Biochemist: The target is a putative restriction endonuclease domain-containing protein from Chroococcales: MCNNQTYEVFSSDLRVWIPEHKRGVYPDVMVITGDAIFNENRQDEIVNPCLIFEVLSPSTSSYDRGDKFLYYRSISYLKEYILVDQVNYFIEHYTKTENNQWLLQEYQDINDMIKLNSIDIDLKISDIYENISITK

The starting nanobody, numbered sequentially, is: QVQLQESGGGLVQAGGSLRLSCAASGSLSIMARLGWYRQAPGKQRELVAVIQFNSIKYADSVKGRFTISRDNAKNTVYLQMDSLRPEDTAVYYCNAELLLNLSQDYWGQGTQVTVSS

Here is the predicted structure of the unmutated complex.
Amino acid sequence: MCNNQTYEVFSSDLRVWIPEHKRGVYPDVMVITGDAIFNENRQDEIVNPCLIFEVLSPSTSSYDRGDKFLYYRSISYLKEYILVDQVNYFIEHYTKTENNQWLLQEYQDINDMIKLNSIDIDLKISDIYENISITK
Amino acid sequence: QVQLQESGGGLVQAGGSLRLSCAASGSLSIMARLGWYRQAPGKQRELVAVIQFNSIKYADSVKGRFTISRDNAKNTVYLQMDSLRPEDTAVYYCNAELLLNLSQDYWGQGTQVTVSS
């Protein structure tokens, strides 16, 4: 489903509609493959992200790991969910597997690589953090 | 913190070719968008070509004549410009937008392309 030649990347201003939970949410970054599928006749919310990034802050990390991820898991198009911590060098990478299971892989070593299978990209952890300030 | 440096501009006759290069001081792999824009005198800056990961888009005015590409090992983005026209005369700018901080984007200083009749 996310195995396509073209990608579109959206940040902050585009809402994701989650029909099963009747909620709109705003990911920090989302990626779709192919054309955006908009909710009804709206141009401001989509239903088909395949990959979502959330940059964690102390005030949002509980929500991003909890209820927000619960809502995202109901999106059939979604294959990967990535949480990037701002307090420590720490990334949680959730990948959807067969049979509605999710595999968690954690990254704490800045020399590690993370593979984003749905968009066929390798990222170095050190590169990700080069442009994110660690906060306290 | 990423710095972009364009090169390869110059004067060329209509029908000719130029290749622009944009060298980045940081990794291109974390850029959500990599692109070339241009601005002619008295006009607004306009998109020429953009890469989003492996997806490429071109302005209609340059489709079939220009090719954007990148070399992640060299942290460099290219714009191959063929069949140049006087209307392509402009300052060409390289742009990069970070994947995880999209309020932060980077621009090069620009390189002049002049296409003579």

Structural biologist: All the structures and effects here are computational predictions, assessed at the binding interface rather than measured.

Biochemist: The first trial is L100Y, in the binder's CDR3. What does the leucine touch, and what happens?

Structural biologist: It lies against target F53, V55, V84 and I132. Tyrosine is predicted to weaken binding, and the variant has no reliable pose. Perhaps this hydrophobic patch accommodates a polar hydroxyl poorly.

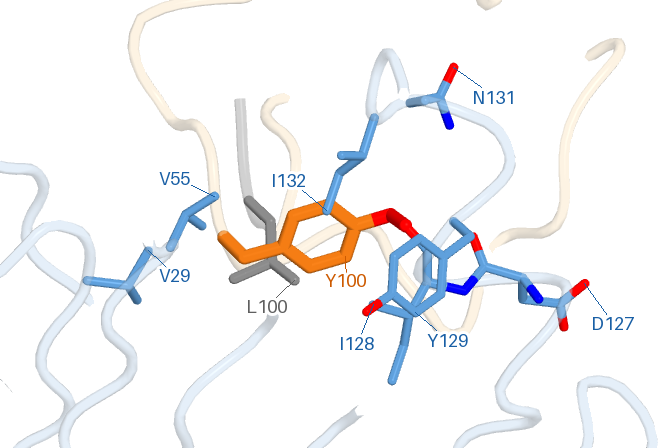
L100Y near target V29, V55, I128 and I132, with the old side chain gray, the new one orange and target residues blue. Here and below, any dashes link polar atoms that lie close in one sampled model; a bond that most other predictions lack is treated as absent in the text.

Biochemist: What about Q52V, in CDR2?

Structural biologist: The glutamine only grazes target Y7, E8 and V9. Predicted affinity increases. Valine settles against those residues, and binder R33 gains contact with target V9. A compact, strand-favoring side chain probably fits this target strand better. This becomes the parent sequence.

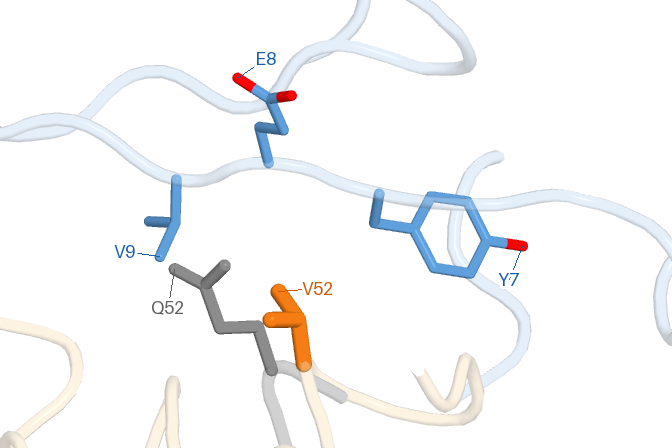
Q52V beside target Y7, E8 and V9.

Biochemist: How does L28T/S55A fare?

Structural biologist: Binder L28, in CDR1, has no steady contact, while S55, in CDR2, touches target T6 and Y7 and hydrogen-bonds to the Y7 backbone. The pair comes out far behind in the prediction. A55 only touches Y7. Binder T28 and S29 form hydrogen bonds with target E130, but S29 loses its bond to target D127, and binder A32 and R33 leave target V9. CDR1 may be rearranging unfavorably, though this trial cannot separate the substitutions.

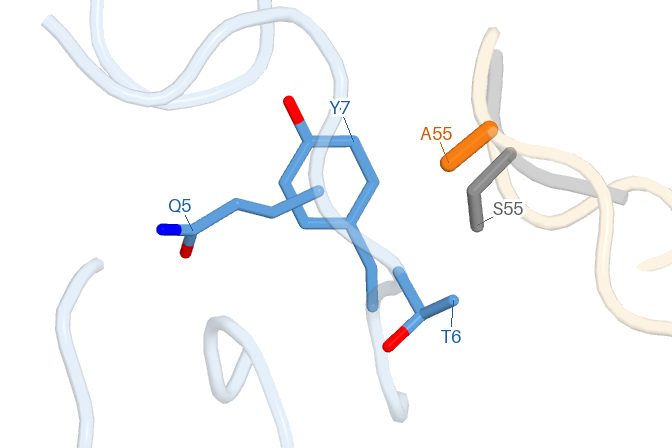
The S55A substitution of L28T/S55A, beside target Q5, T6 and Y7.

Biochemist: And S55A alone?

Structural biologist: It replaces the same serine against target T6 and Y7, and predicted affinity is about unchanged. Alanine keeps the Y7 contact, so the hydrogen bond seems dispensable. That points to L28T, or the combination, for the previous drop. The parent keeps serine.

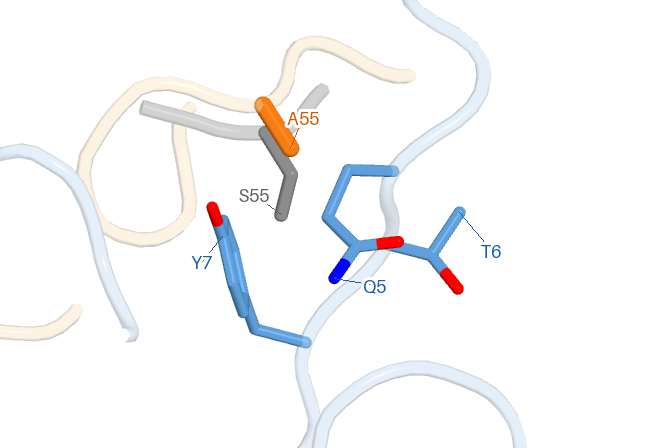
S55A beside target Q5, T6 and Y7.

Biochemist: What does S27D do in CDR1?

Structural biologist: The serine brushes target D127 and E130. The variant is predicted to bind worse. Aspartate only skims target N131, and binder S29 trades its hydrogen bond to target D127 for one to N131. Repulsion from the target's acidic residues is a plausible cause.

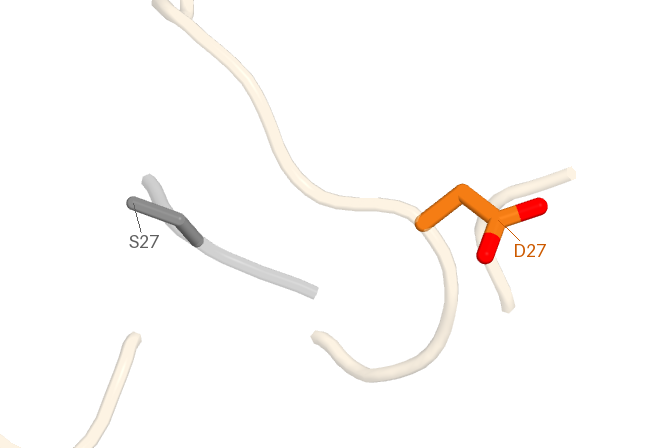
S27D, with the old binder laid onto the new pose and no target residue close enough to draw.

Biochemist: And the opposite charge, S27K?

Structural biologist: Starting from that same light contact with target D127 and E130, it comes out level in the prediction. Lysine makes a salt bridge with D127, but the cost of desolvating and ordering it may cancel the gain. It is not carried forward.

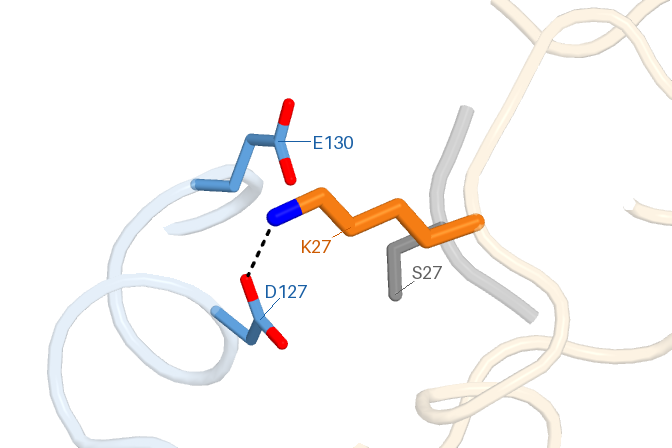
S27K near target D127 and E130.

Biochemist: Next is N54S/L100F, spanning CDR2 and CDR3.

Structural biologist: In the parent, N54 hydrogen-bonds to the backbone of target D120, and L100 contacts target F53, V55 and V84. Together the substitutions are predicted to strengthen binding. S54 bonds to the backbone of target I119 and touches D120. F100 keeps target F53 and V55, leaves V84, and reaches V29, I128 and I132. A ring without tyrosine's hydroxyl may fill this patch well, but neither substitution can take the credit alone. Both join the parent sequence.

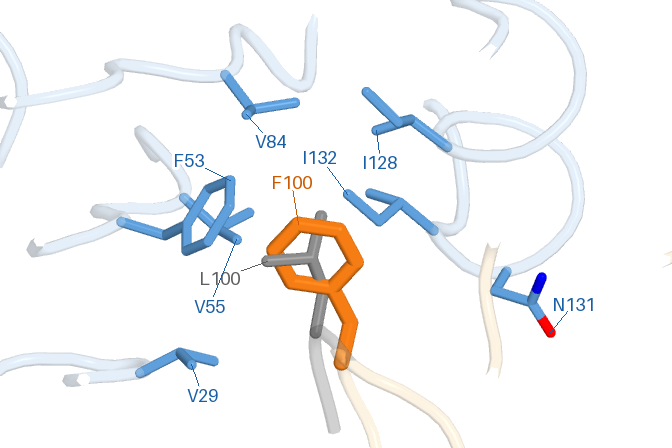
The L100F substitution of N54S/L100F, among target V29, F53, V55, V84, I128 and I132.

Biochemist: What happens with V52M?

Structural biologist: The valine now rests against target Y7. Predicted affinity decreases sharply. Methionine contacts target E8 instead, while binder F53 loses target Y7 and V31, and binder S54 loses its contact with D120. Like the original glutamine, methionine may be too long for CDR2 to sit snugly.

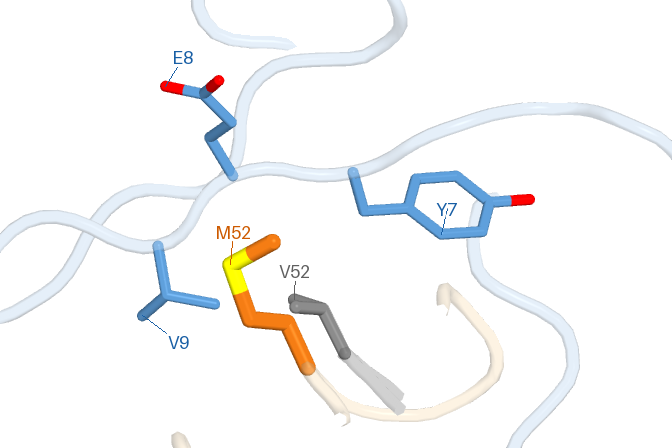
V52M beside target Y7, E8 and V9.

Biochemist: And S29L, in CDR1?

Structural biologist: The serine hydrogen-bonds to target D127. Leucine comes out ahead in the prediction, although it has no steady target contact. The pose shifts: binder L28 touches target E130 and bonds to it through its backbone, binder S27 switches its hydrogen bond from D127 to N131, and binder I30 loses target I128 and N131. The benefit seems indirect, perhaps from repositioning the loop. S29L enters the parent sequence.

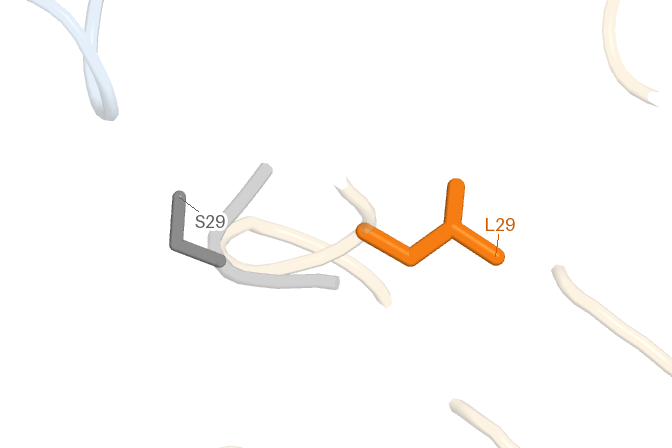
S29L, with the old binder laid onto the new pose and no target residue within drawing range.

Biochemist: What about its neighbor, with I30F?

Structural biologist: The isoleucine leans on target D127. Phenylalanine is predicted to weaken binding. It touches the same residue, so the contacts don't explain the decline.

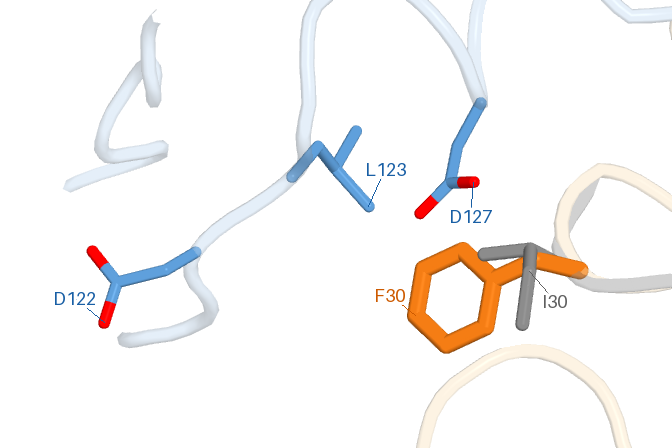
I30F near target D122, L123 and D127.

Biochemist: And M31F, also in CDR1?

Structural biologist: The methionine nestles against target L123 and I128. This variant is predicted to bind much worse. The ring keeps L123 but exchanges I128 for target F53. The site is hydrophobic, yet it probably needs a flexible chain that can follow its shape.

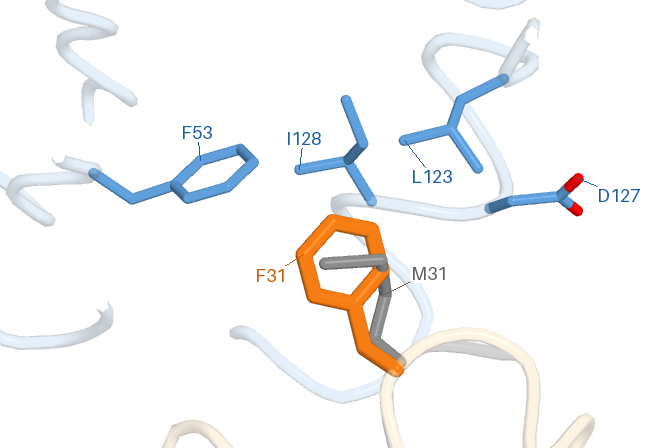
M31F among target F53, L123, D127 and I128.

Biochemist: Back in CDR2, how does S55Y do?

Structural biologist: The serine touches target Y7 and hydrogen-bonds to its backbone. Predicted affinity decreases. Tyrosine bonds to Y7 through its own backbone and contacts both Y7 and E8, but binder K57 loses its salt bridge with target E8, and binder M31 moves from target L123 to F53. Since alanine is tolerated, bulk is the likely problem.

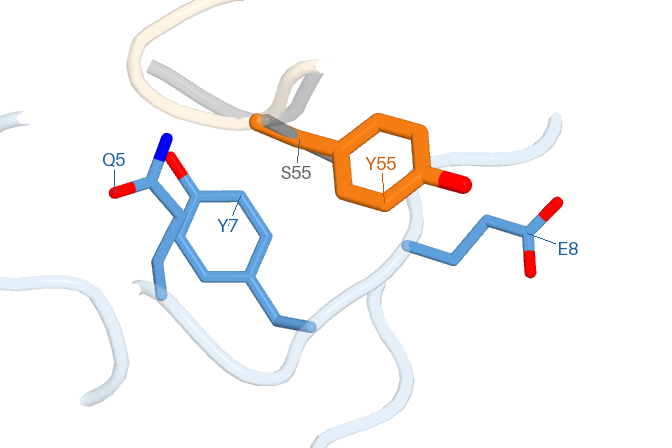
S55Y beside target Q5, Y7 and E8.

Biochemist: What about F53A/S55N in the same loop?

Structural biologist: Binder F53 sits among target Y7, V9, I119, I121 and L123, and S55 has its contact and hydrogen bond with Y7. The pair is predicted to weaken binding greatly, and no dependable pose emerges. Removing the ring plausibly empties a hydrophobic pocket, though the asparagine could contribute too.

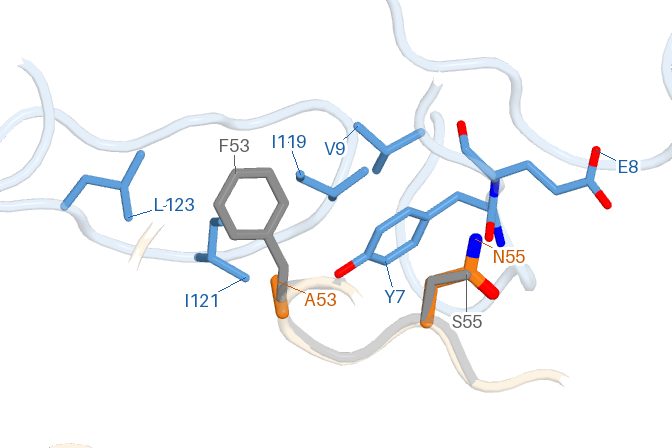
F53A/S55N laid onto the earlier design's pose, near target Y7, V9, I119, I121 and L123.

Biochemist: What does K57T do?

Structural biologist: This CDR2 lysine contacts target E8 and forms the salt bridge. Predicted affinity holds roughly steady. Threonine makes no lasting contact, while binder F100 picks up target I128. The bridge appears to contribute little, so its loss alone probably doesn't explain S55Y. The parent retains lysine.

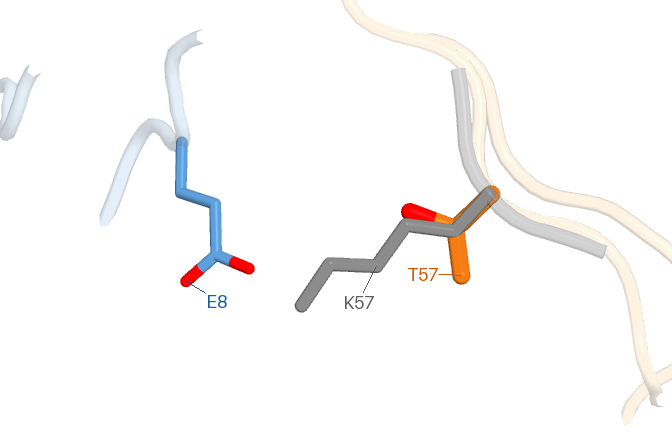
K57T near target E8.

Biochemist: And L28Y, in CDR1?

Structural biologist: The leucine touches target E130 and hydrogen-bonds to it through its backbone. The variant is predicted to bind about as well as the parent. Tyrosine preserves both interactions, and its ring apparently adds little, so leucine stays.

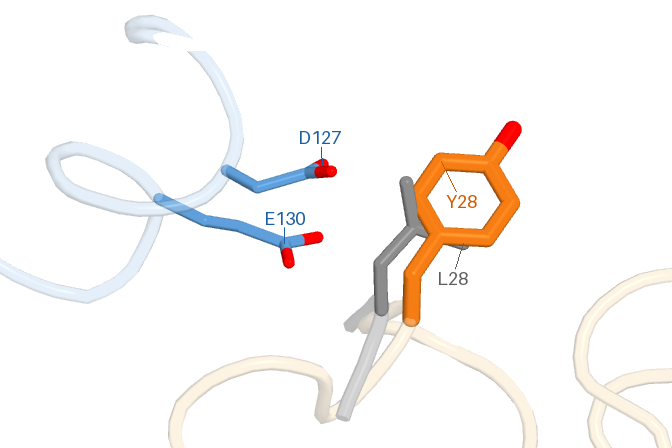
L28Y near target D127 and E130.

Biochemist: Which design is best overall?

Structural biologist: The one carrying S29L/Q52V/N54S/L100F. It is predicted to bind far better than the start, with a confidently modelled interface: QVQLQESGGGLVQAGGSLRLSCAASGSLLIMARLGWYRQAPGKQRELVAVIVFSSIKYADSVKGRFTISRDNAKNTVYLQMDSLRPEDTAVYYCNAELLFNLSQDYWGQGTQVTVSS

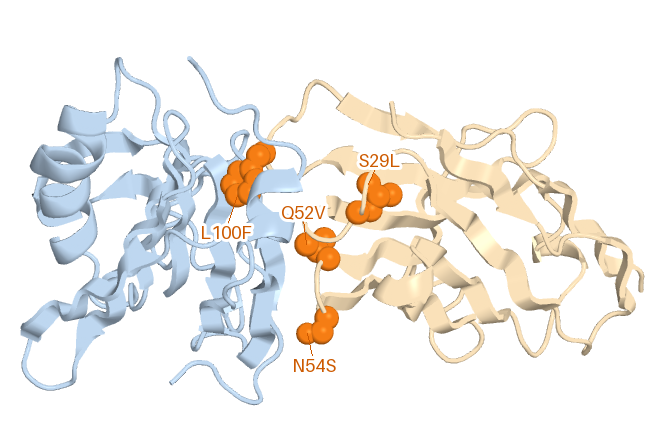
The final complex, with the target pale blue, the binder pale orange and side chains that differ from the start as orange spheres.

Biochemist: So what does this target want from a binder?

Structural biologist: The predictions favor well-fitted hydrophobic side chains. Binder F53 lies among target Y7, V9, I119, I121 and L123, and binder F100 covers target V29, F53, V55 and I132. Flexible M31 suits target L123 and I128, and compact V52 suits the strand around target V9.

Around that core, they favor a small residue at binder position 55, isoleucine at 30, and leucine at 29, apparently for its effect on the loop. Serine at 54 is supported only together with F100. Salt bridges from positions 27 and 57 bring no clear predicted gain.

In the binder, the predictions argue against aspartate at 27, phenylalanine at 30 or 31, long side chains at 52, and tyrosine at 55 or 100. Threonine at 28 and alanine at 53 are also suspect, though each appears only alongside another substitution.